# A nanobody against a DUF6876 protein

An acidic surface interspersed with hydrophobic side chains poses a chemical problem: a binder must cover the greasy parts without stranding charges away from water. The site here is such a surface, on a DUF6876 domain-containing protein from Cyanobacteriota. All structures and binding effects below are computed, and none comes from an experiment.

Target sequence: MELTQVDIDQCTRTQKTYVHRLGIAETYAHRVGITEIHYTEGVHLVATKGKAFWLLAAILSYQNSPVIKQTELKDFQLWELNVSENKTAVLTCRIDDDLPPLISQKIAITDFPLPYLRLIYFSDVLRLFSECK

Starting nanobody: EVQLVESGGGLVQPGGSLRLSCAASDYSSSIILMGWYRQAPGKGREFVAAILISGTTYYADSVKGRFTISRDNSKNTVYLQMNSLRAEDTAVYYCAAKDRSRPGAAYWGQGTQVTVSS

Predicted complex (target, then binder):
């Protein structure tokens, strides 16, 4: 079954977290620093039904970068995926809704089934916005 | 819980200056920014300026070069120096604090009126 916005909106709390890790080659390249990202059951739903483990990998790939480590992003990250009708997308990360993004990555093509996804990373767990009240 | 109290609003002529203050009580280490927003009658609340824990500042394009946000950490107070005021700056100005434990939400002060009229 394909991921829907109703599926996301019903994710309000989770007791269980999951982990996504770098592969062996990637782990060797990142011997120091962050090699895994923990995430909620709601994010797991998005990754599985939305075929979006690539998104988790993309977010993880930034965690050792200077833009995250040397700014307030190290403490709080607002991630947004905006998908256009032509299946291009933009992945952004910012400190706050009212501030410009510090990360903006164009994605040439994705089959992610929704036009918009918002994730929040803080306290070492990636969450859906609906899970943060 | 953070409580914010604004002061310094008033009536001023175009081209004049005002300095707004926002005193914070019960300041928490989880606060990631403090800032100023404003709301003119019949309009939505709009971003004016923010200062991050690092001291980095951001400004709306409409106020760049005229307004300066600053912070005195010894008093948990944020200031907005408003110079070269224009009629379109007339609004209620709100202090805001954003807390990483409450994503998407903000603590708000009560507001202070700024009126620019000739």
């Amino acid at each position: 079954m394909e991921l829907t916005q109703v599926d996301i909106d019903q994710c309000t709390r989770t007791q269980k977290t999951y982990v996504h890790r770098l592969g062996i080659a990637e782990t060797y390249a990142h011997r120091v620093g962050i090699t895994e990202i923990h995430y909620t059951e709601g994010v797991h739903l998005v990754a599985t039904k939305g075929k979006a483990f690539w998104l988790l990998a993309a977010i993880l790939s930034y965690q050792n970068s200077p833009v995250i480590k040397q700014t307030e992003l190290k403490d709080f990250q607002l991630w947004e995926l905006n998908v256009s009708e032509n299946k291009t997308a933009v992945l952004t990360c910012r400190i706050d809704d009212d501030l410009p993004p510090l990360i903006s990555q164009k994605i040439a093509i994705t089959d992610f089934p929704l036009p918009y996804l918002r994730l929040i990373y803080f306290s070492d767990v990636l969450r859906l916005f609906s899970e943060c009240k | 819980e953070v409580q914010l109290v604004e002061s310094g609003g008033g009536l001023v002529q175009p081209g004049g200056s005002l300095r707004l203050s926002c005193a914070a009580s019960d300041y928490s280490s989880s606060i990631i920014l403090m800032g100023w927003y404003r709301q003119a009658p019949g309009k939505g609340r709009e971003f004016v300026a923010a200062i991050l824990i690092s001291g980095t500042t951001y400004y709306a394009d409409s106020v760049k070069g005229r307004f300066t946000i600053s912070r005195d950490n010894s008093k948990n107070t944020v200031y907005l120096q408003m110079n070269s005021l224009r009629a379109e700056d007339t609004a209620v100005y709100y202090c805001a604090a954003k807390d990483r434990s409450r994503p998407g939400a903000a603590y708000w002060g009560q507001g202070t009126q700024v009126t620019v009229s000739s």

Numbering is sequential along each chain, not by an antibody scheme. Each variant is compared with the incumbent, the best design so far.

## CDR2 and CDR3

What do valine in place of Leu52 and arginine in place of Ser54 do together? They are expected to help, and the variant becomes the incumbent. Valine keeps leucine's contact with target Glu72. Arginine gives up serine's side-chain hydrogen bond to Glu72 but retains the backbone one, adding a hydrogen bond to the target's Thr71 backbone and a salt bridge with Asp75. A long, positive side chain plausibly suits this acidic edge, though the pairing prevents assigning credit.

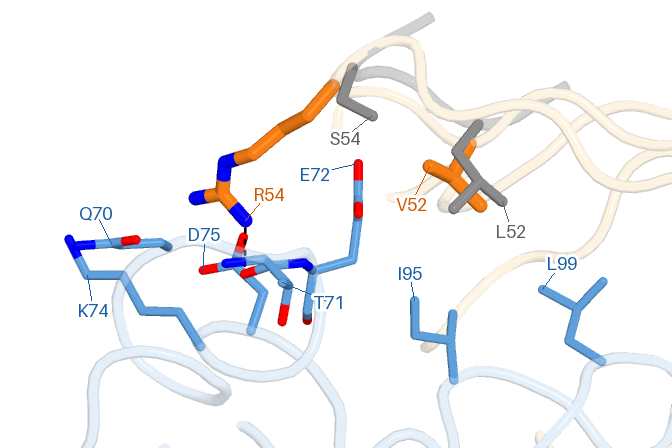
Valine replaces Leu52 and arginine replaces Ser54 near target Thr71, Glu72 and Asp75, with old side chains gray, new ones orange and target residues blue. Only one of the repeated predictions is pictured each time, with dashes for its possible hydrogen bonds; the text counts only contacts that most of the models share.

What about proline in place of Gly55 with valine in place of Pro103? Computed binding falls sharply, and both are dropped. Position 55 only grazes target Glu72 either way. At 103, valine keeps target Phe76 and gains Phe129 but loses Ile120 and Cys132. Either that shift or proline's constraint on the CDR2 backbone could be responsible.

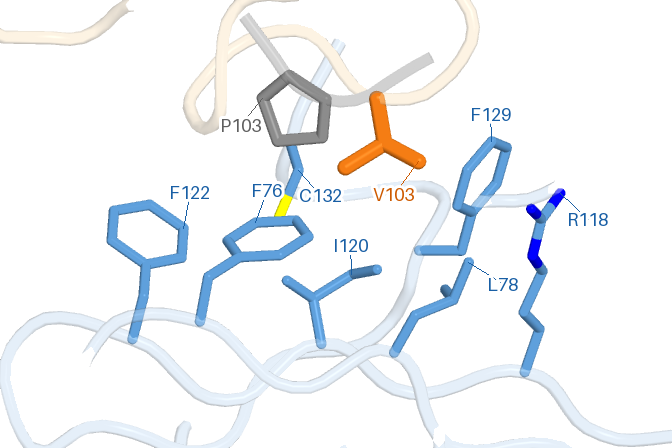
Valine replaces Pro103 near target Phe76, Ile120, Phe129 and Cys132.

## Around target Leu99

How does the design take asparagine in place of Leu33 and glutamine in place of Arg102? The pair is expected to hurt, so the incumbent stays. Leucine rests against target Asp96 and Leu99, which the polar asparagine hardly reaches. Position 102 has no consistent target contact in either form, making lost hydrophobic cover at 33 the likelier, though unisolated, cause.

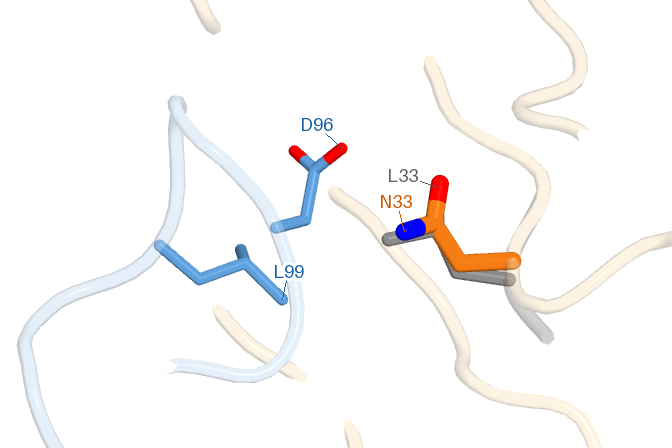
Asparagine replaces Leu33 beside target Asp96 and Leu99.

And phenylalanine in place of Tyr58, with tyrosine in place of Arg102? Computed binding goes down, and neither is kept. Both rings at 58 lie against target Leu99 and Pro100, while 102 still finds no lasting partner. The contacts do not explain the decline.

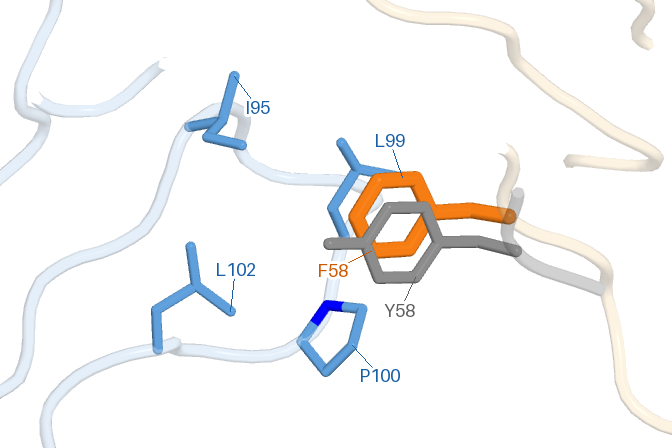
Phenylalanine replaces Tyr58 beside target Leu99 and Pro100.

## The loops facing target Phe76 and Glu72

What happens with phenylalanine in place of Pro103? Computed binding goes up, giving a new incumbent. Proline touches target Phe76, Ile120 and Cys132. Phenylalanine leaves Phe76, keeps the other two, and reaches Arg13, Phe122 and Arg127; binder Arg54 also meets target Gln70. The broad ring probably covers this largely hydrophobic patch more fully.

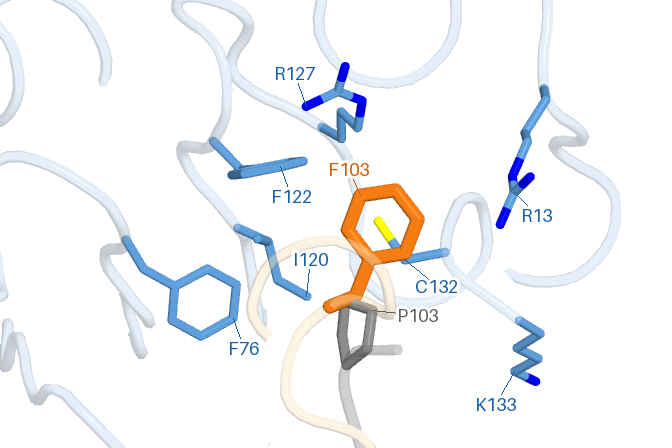
Phenylalanine replaces Pro103 among target Arg13, Ile120, Phe122, Arg127 and Cys132.

Does lysine in place of Ile53 matter? Computed binding holds about level, and isoleucine stays. Both residues touch target Glu72 and hydrogen-bond to it through their backbone, which any ordinary side chain should allow. The added positive charge forms no salt bridge.

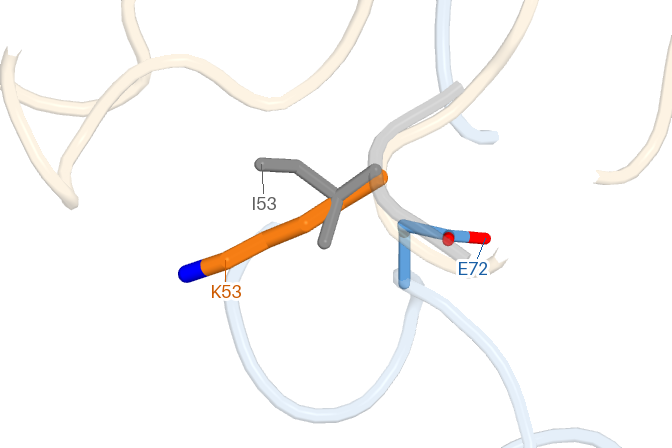
Lysine replaces Ile53 next to target Glu72.

What follows from methionine in place of Arg100? This mutation is expected to help and is carried forward. Both side chains contact target Asp75, Phe76 and Phe122, and binder Ile32 now also reaches target Glu72 and Ile95. Arginine had no salt bridge here, so a flexible, uncharged chain may be a better neighbour for the two aromatic rings.

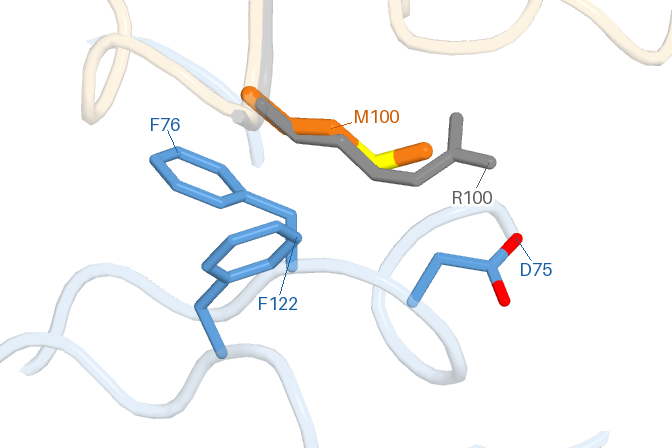
Methionine replaces Arg100 against target Asp75, Phe76 and Phe122.

## CDR1 and the flanks of CDR2

How do leucine in place of Ile32 and tyrosine in place of Ala50 fare? They are expected to hurt badly and are discarded. Leucine preserves the contacts with target Glu72, Phe76 and Ile95. Tyrosine presses on target Leu99, which alanine only brushed, but binder Leu33 and Phe47 lose their hold on it. The bulky ring may crowd out these neighbours, although neither mutation is tested alone.

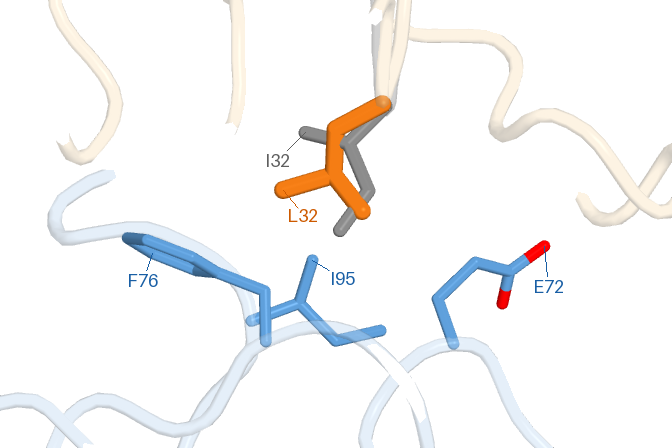
Leucine replaces Ile32 near target Glu72, Phe76 and Ile95.

What if histidine stands in place of both Ile32 and Leu33? Computed binding drops steeply, leaving the incumbent unchanged. His32 only skims target Glu72, Phe76 and Ile95, where isoleucine sat snugly, along with Asp96. His33 retains target Asp96 and Leu99. Binder Arg54 gains a salt bridge with Glu72, which apparently cannot offset putting polar rings where hydrophobic chains were.

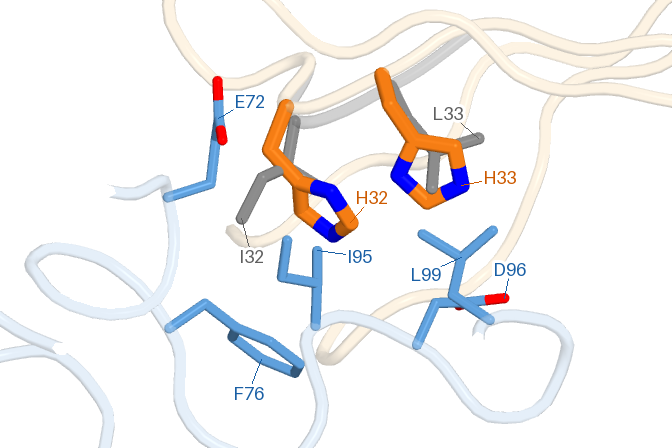
Histidines replace Ile32 and Leu33 near target Glu72, Phe76, Ile95, Asp96 and Leu99.

What does isoleucine in place of Tyr58 bring? It brings a large fall in computed binding, so tyrosine remains. Isoleucine keeps target Leu99 and Pro100 and adds Leu102, and binder Tyr37, Phe47 and Val52 gain contacts too. However, binder Ile32 loses target Glu72, Phe76 and Ile95. This suggests that tyrosine helps seat the whole nanobody, and that local gains can accompany a poorer overall fit.

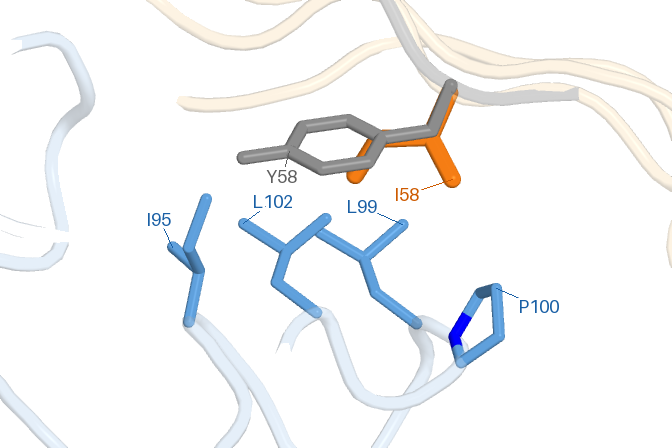
Isoleucine replaces Tyr58 near target Leu99, Pro100 and Leu102, with the old binder overlaid on the new pose.

## The CDR3 patch and the CDR2 rim

What is the effect of proline in place of Phe103, the starting residue there? The reversal is expected to hurt greatly and is not adopted. Proline regains target Phe76 but gives up Phe122 and Arg127. Binder Ser101 moves against Phe122, seemingly a poor substitute for the ring.

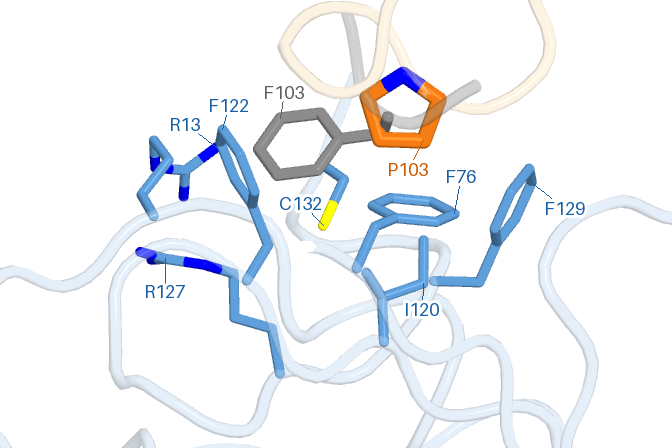
Proline replaces Phe103 near target Phe76, Ile120, Phe122, Arg127 and Cys132.

What comes of proline in place of Tyr58 plus valine in place of Phe103? Computed binding goes far down, and the incumbent stands. The variant has no reliably predicted binding arrangement, so its contacts cannot be interpreted. It removes aromatic rings from two separate target patches, Leu99 with Pro100 and Ile120 with Phe122, and their shares of the loss are unknown.

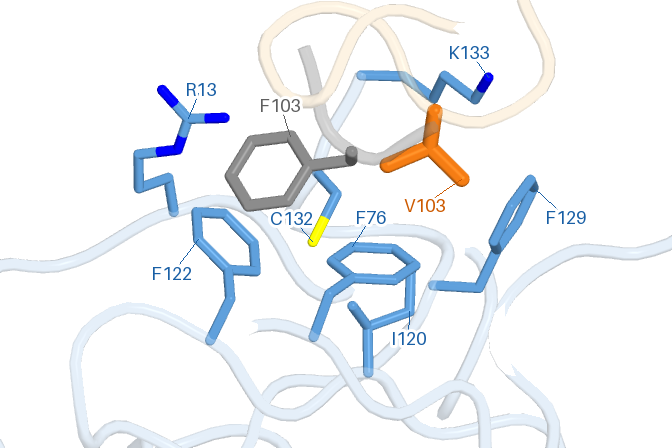
Valine replaces Phe103 near target Phe76, Ile120 and Phe122 in an uncertain pose.

How does leucine in place of Phe103 compare? It is expected to hurt, and phenylalanine is retained. Leucine still touches target Ile120 and Cys132 but misses Phe122 and Arg127. Hydrophobicity alone seems insufficient without the ring's breadth.

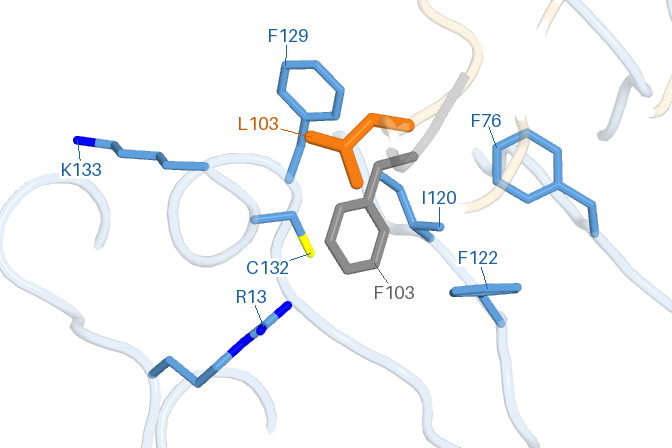
Leucine replaces Phe103 near target Ile120, Phe122 and Cys132.

What changes with proline in place of Met100? Computed binding declines, so methionine stays. Proline holds target Phe76 and Phe122 but not Asp75. Binder Ser101 gains Phe122, while binder Leu33 and Lys98 lose close contact with target Leu99 and Asp96, respectively. A short, rigid residue may both reach less far and reshape the loop.

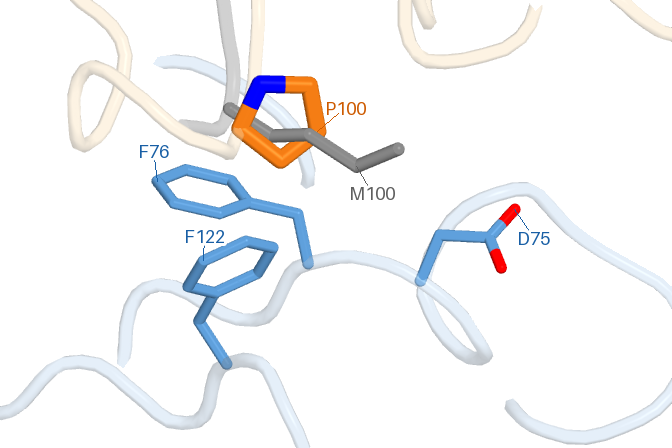
Proline replaces Met100 near target Asp75, Phe76 and Phe122.

Where does asparagine in place of Arg54 lead? Computed binding goes down, and arginine is kept. In the incumbent, arginine lies along target Gln70, Thr71 and Glu72, without its earlier salt bridge to Asp75. Asparagine touches only Glu72, and the backbone hydrogen bonds from binder positions 53 and 54 to that residue disappear. Arginine's length probably helps hold the loop there.

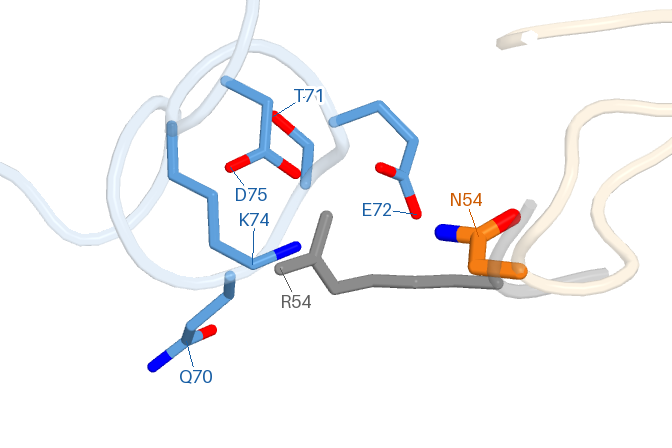
Asparagine replaces Arg54 near target Gln70, Thr71 and Glu72.

## What this target wants

The best design carries Val52, Arg54, Met100 and Phe103. Its computed binding is far better than the start's, with a confidently predicted interface.

Final nanobody: EVQLVESGGGLVQPGGSLRLSCAASDYSSSIILMGWYRQAPGKGREFVAAIVIRGTTYYADSVKGRFTISRDNSKNTVYLQMNSLRAEDTAVYYCAAKDMSRFGAAYWGQGTQVTVSS

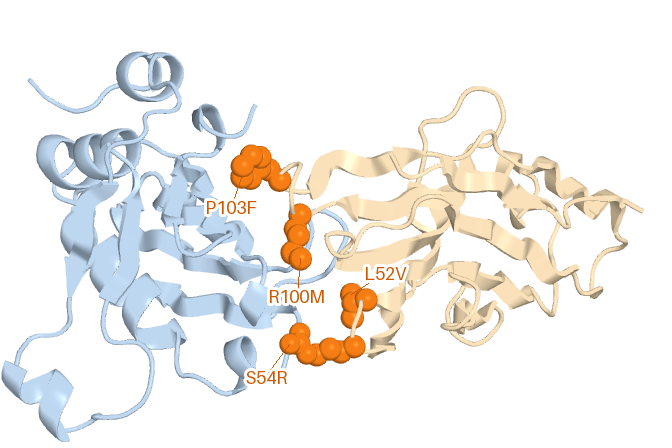
The final complex shows the target in pale blue, the binder in pale orange and side chains that differ from the start as orange spheres.

The predictions favor a broad aromatic ring at binder position 103 against target Ile120, Phe122, Arg127 and Cys132, and a flexible, uncharged chain at 100 beside target Phe76. They favor arginine at 54 along the target's Gln70 to Glu72 stretch, and tyrosine at 58 over target Leu99 and Pro100. Position 53 accepts isoleucine or lysine, and the separate contribution of Val52 is unknown.

Binder Tyr37 hydrogen-bonds to target Asp98, Phe47 contacts Asp98 and Leu99, and Lys98 forms salt bridges with Asp96 and Asp98. These positions were never varied.

The predictions disfavor smaller side chains at binder positions 54, 58 and 103, and proline at 100. On evidence from paired mutations only, they also argue for keeping Ile32, Leu33 and Arg102, and against bulk at 50 or proline at 55.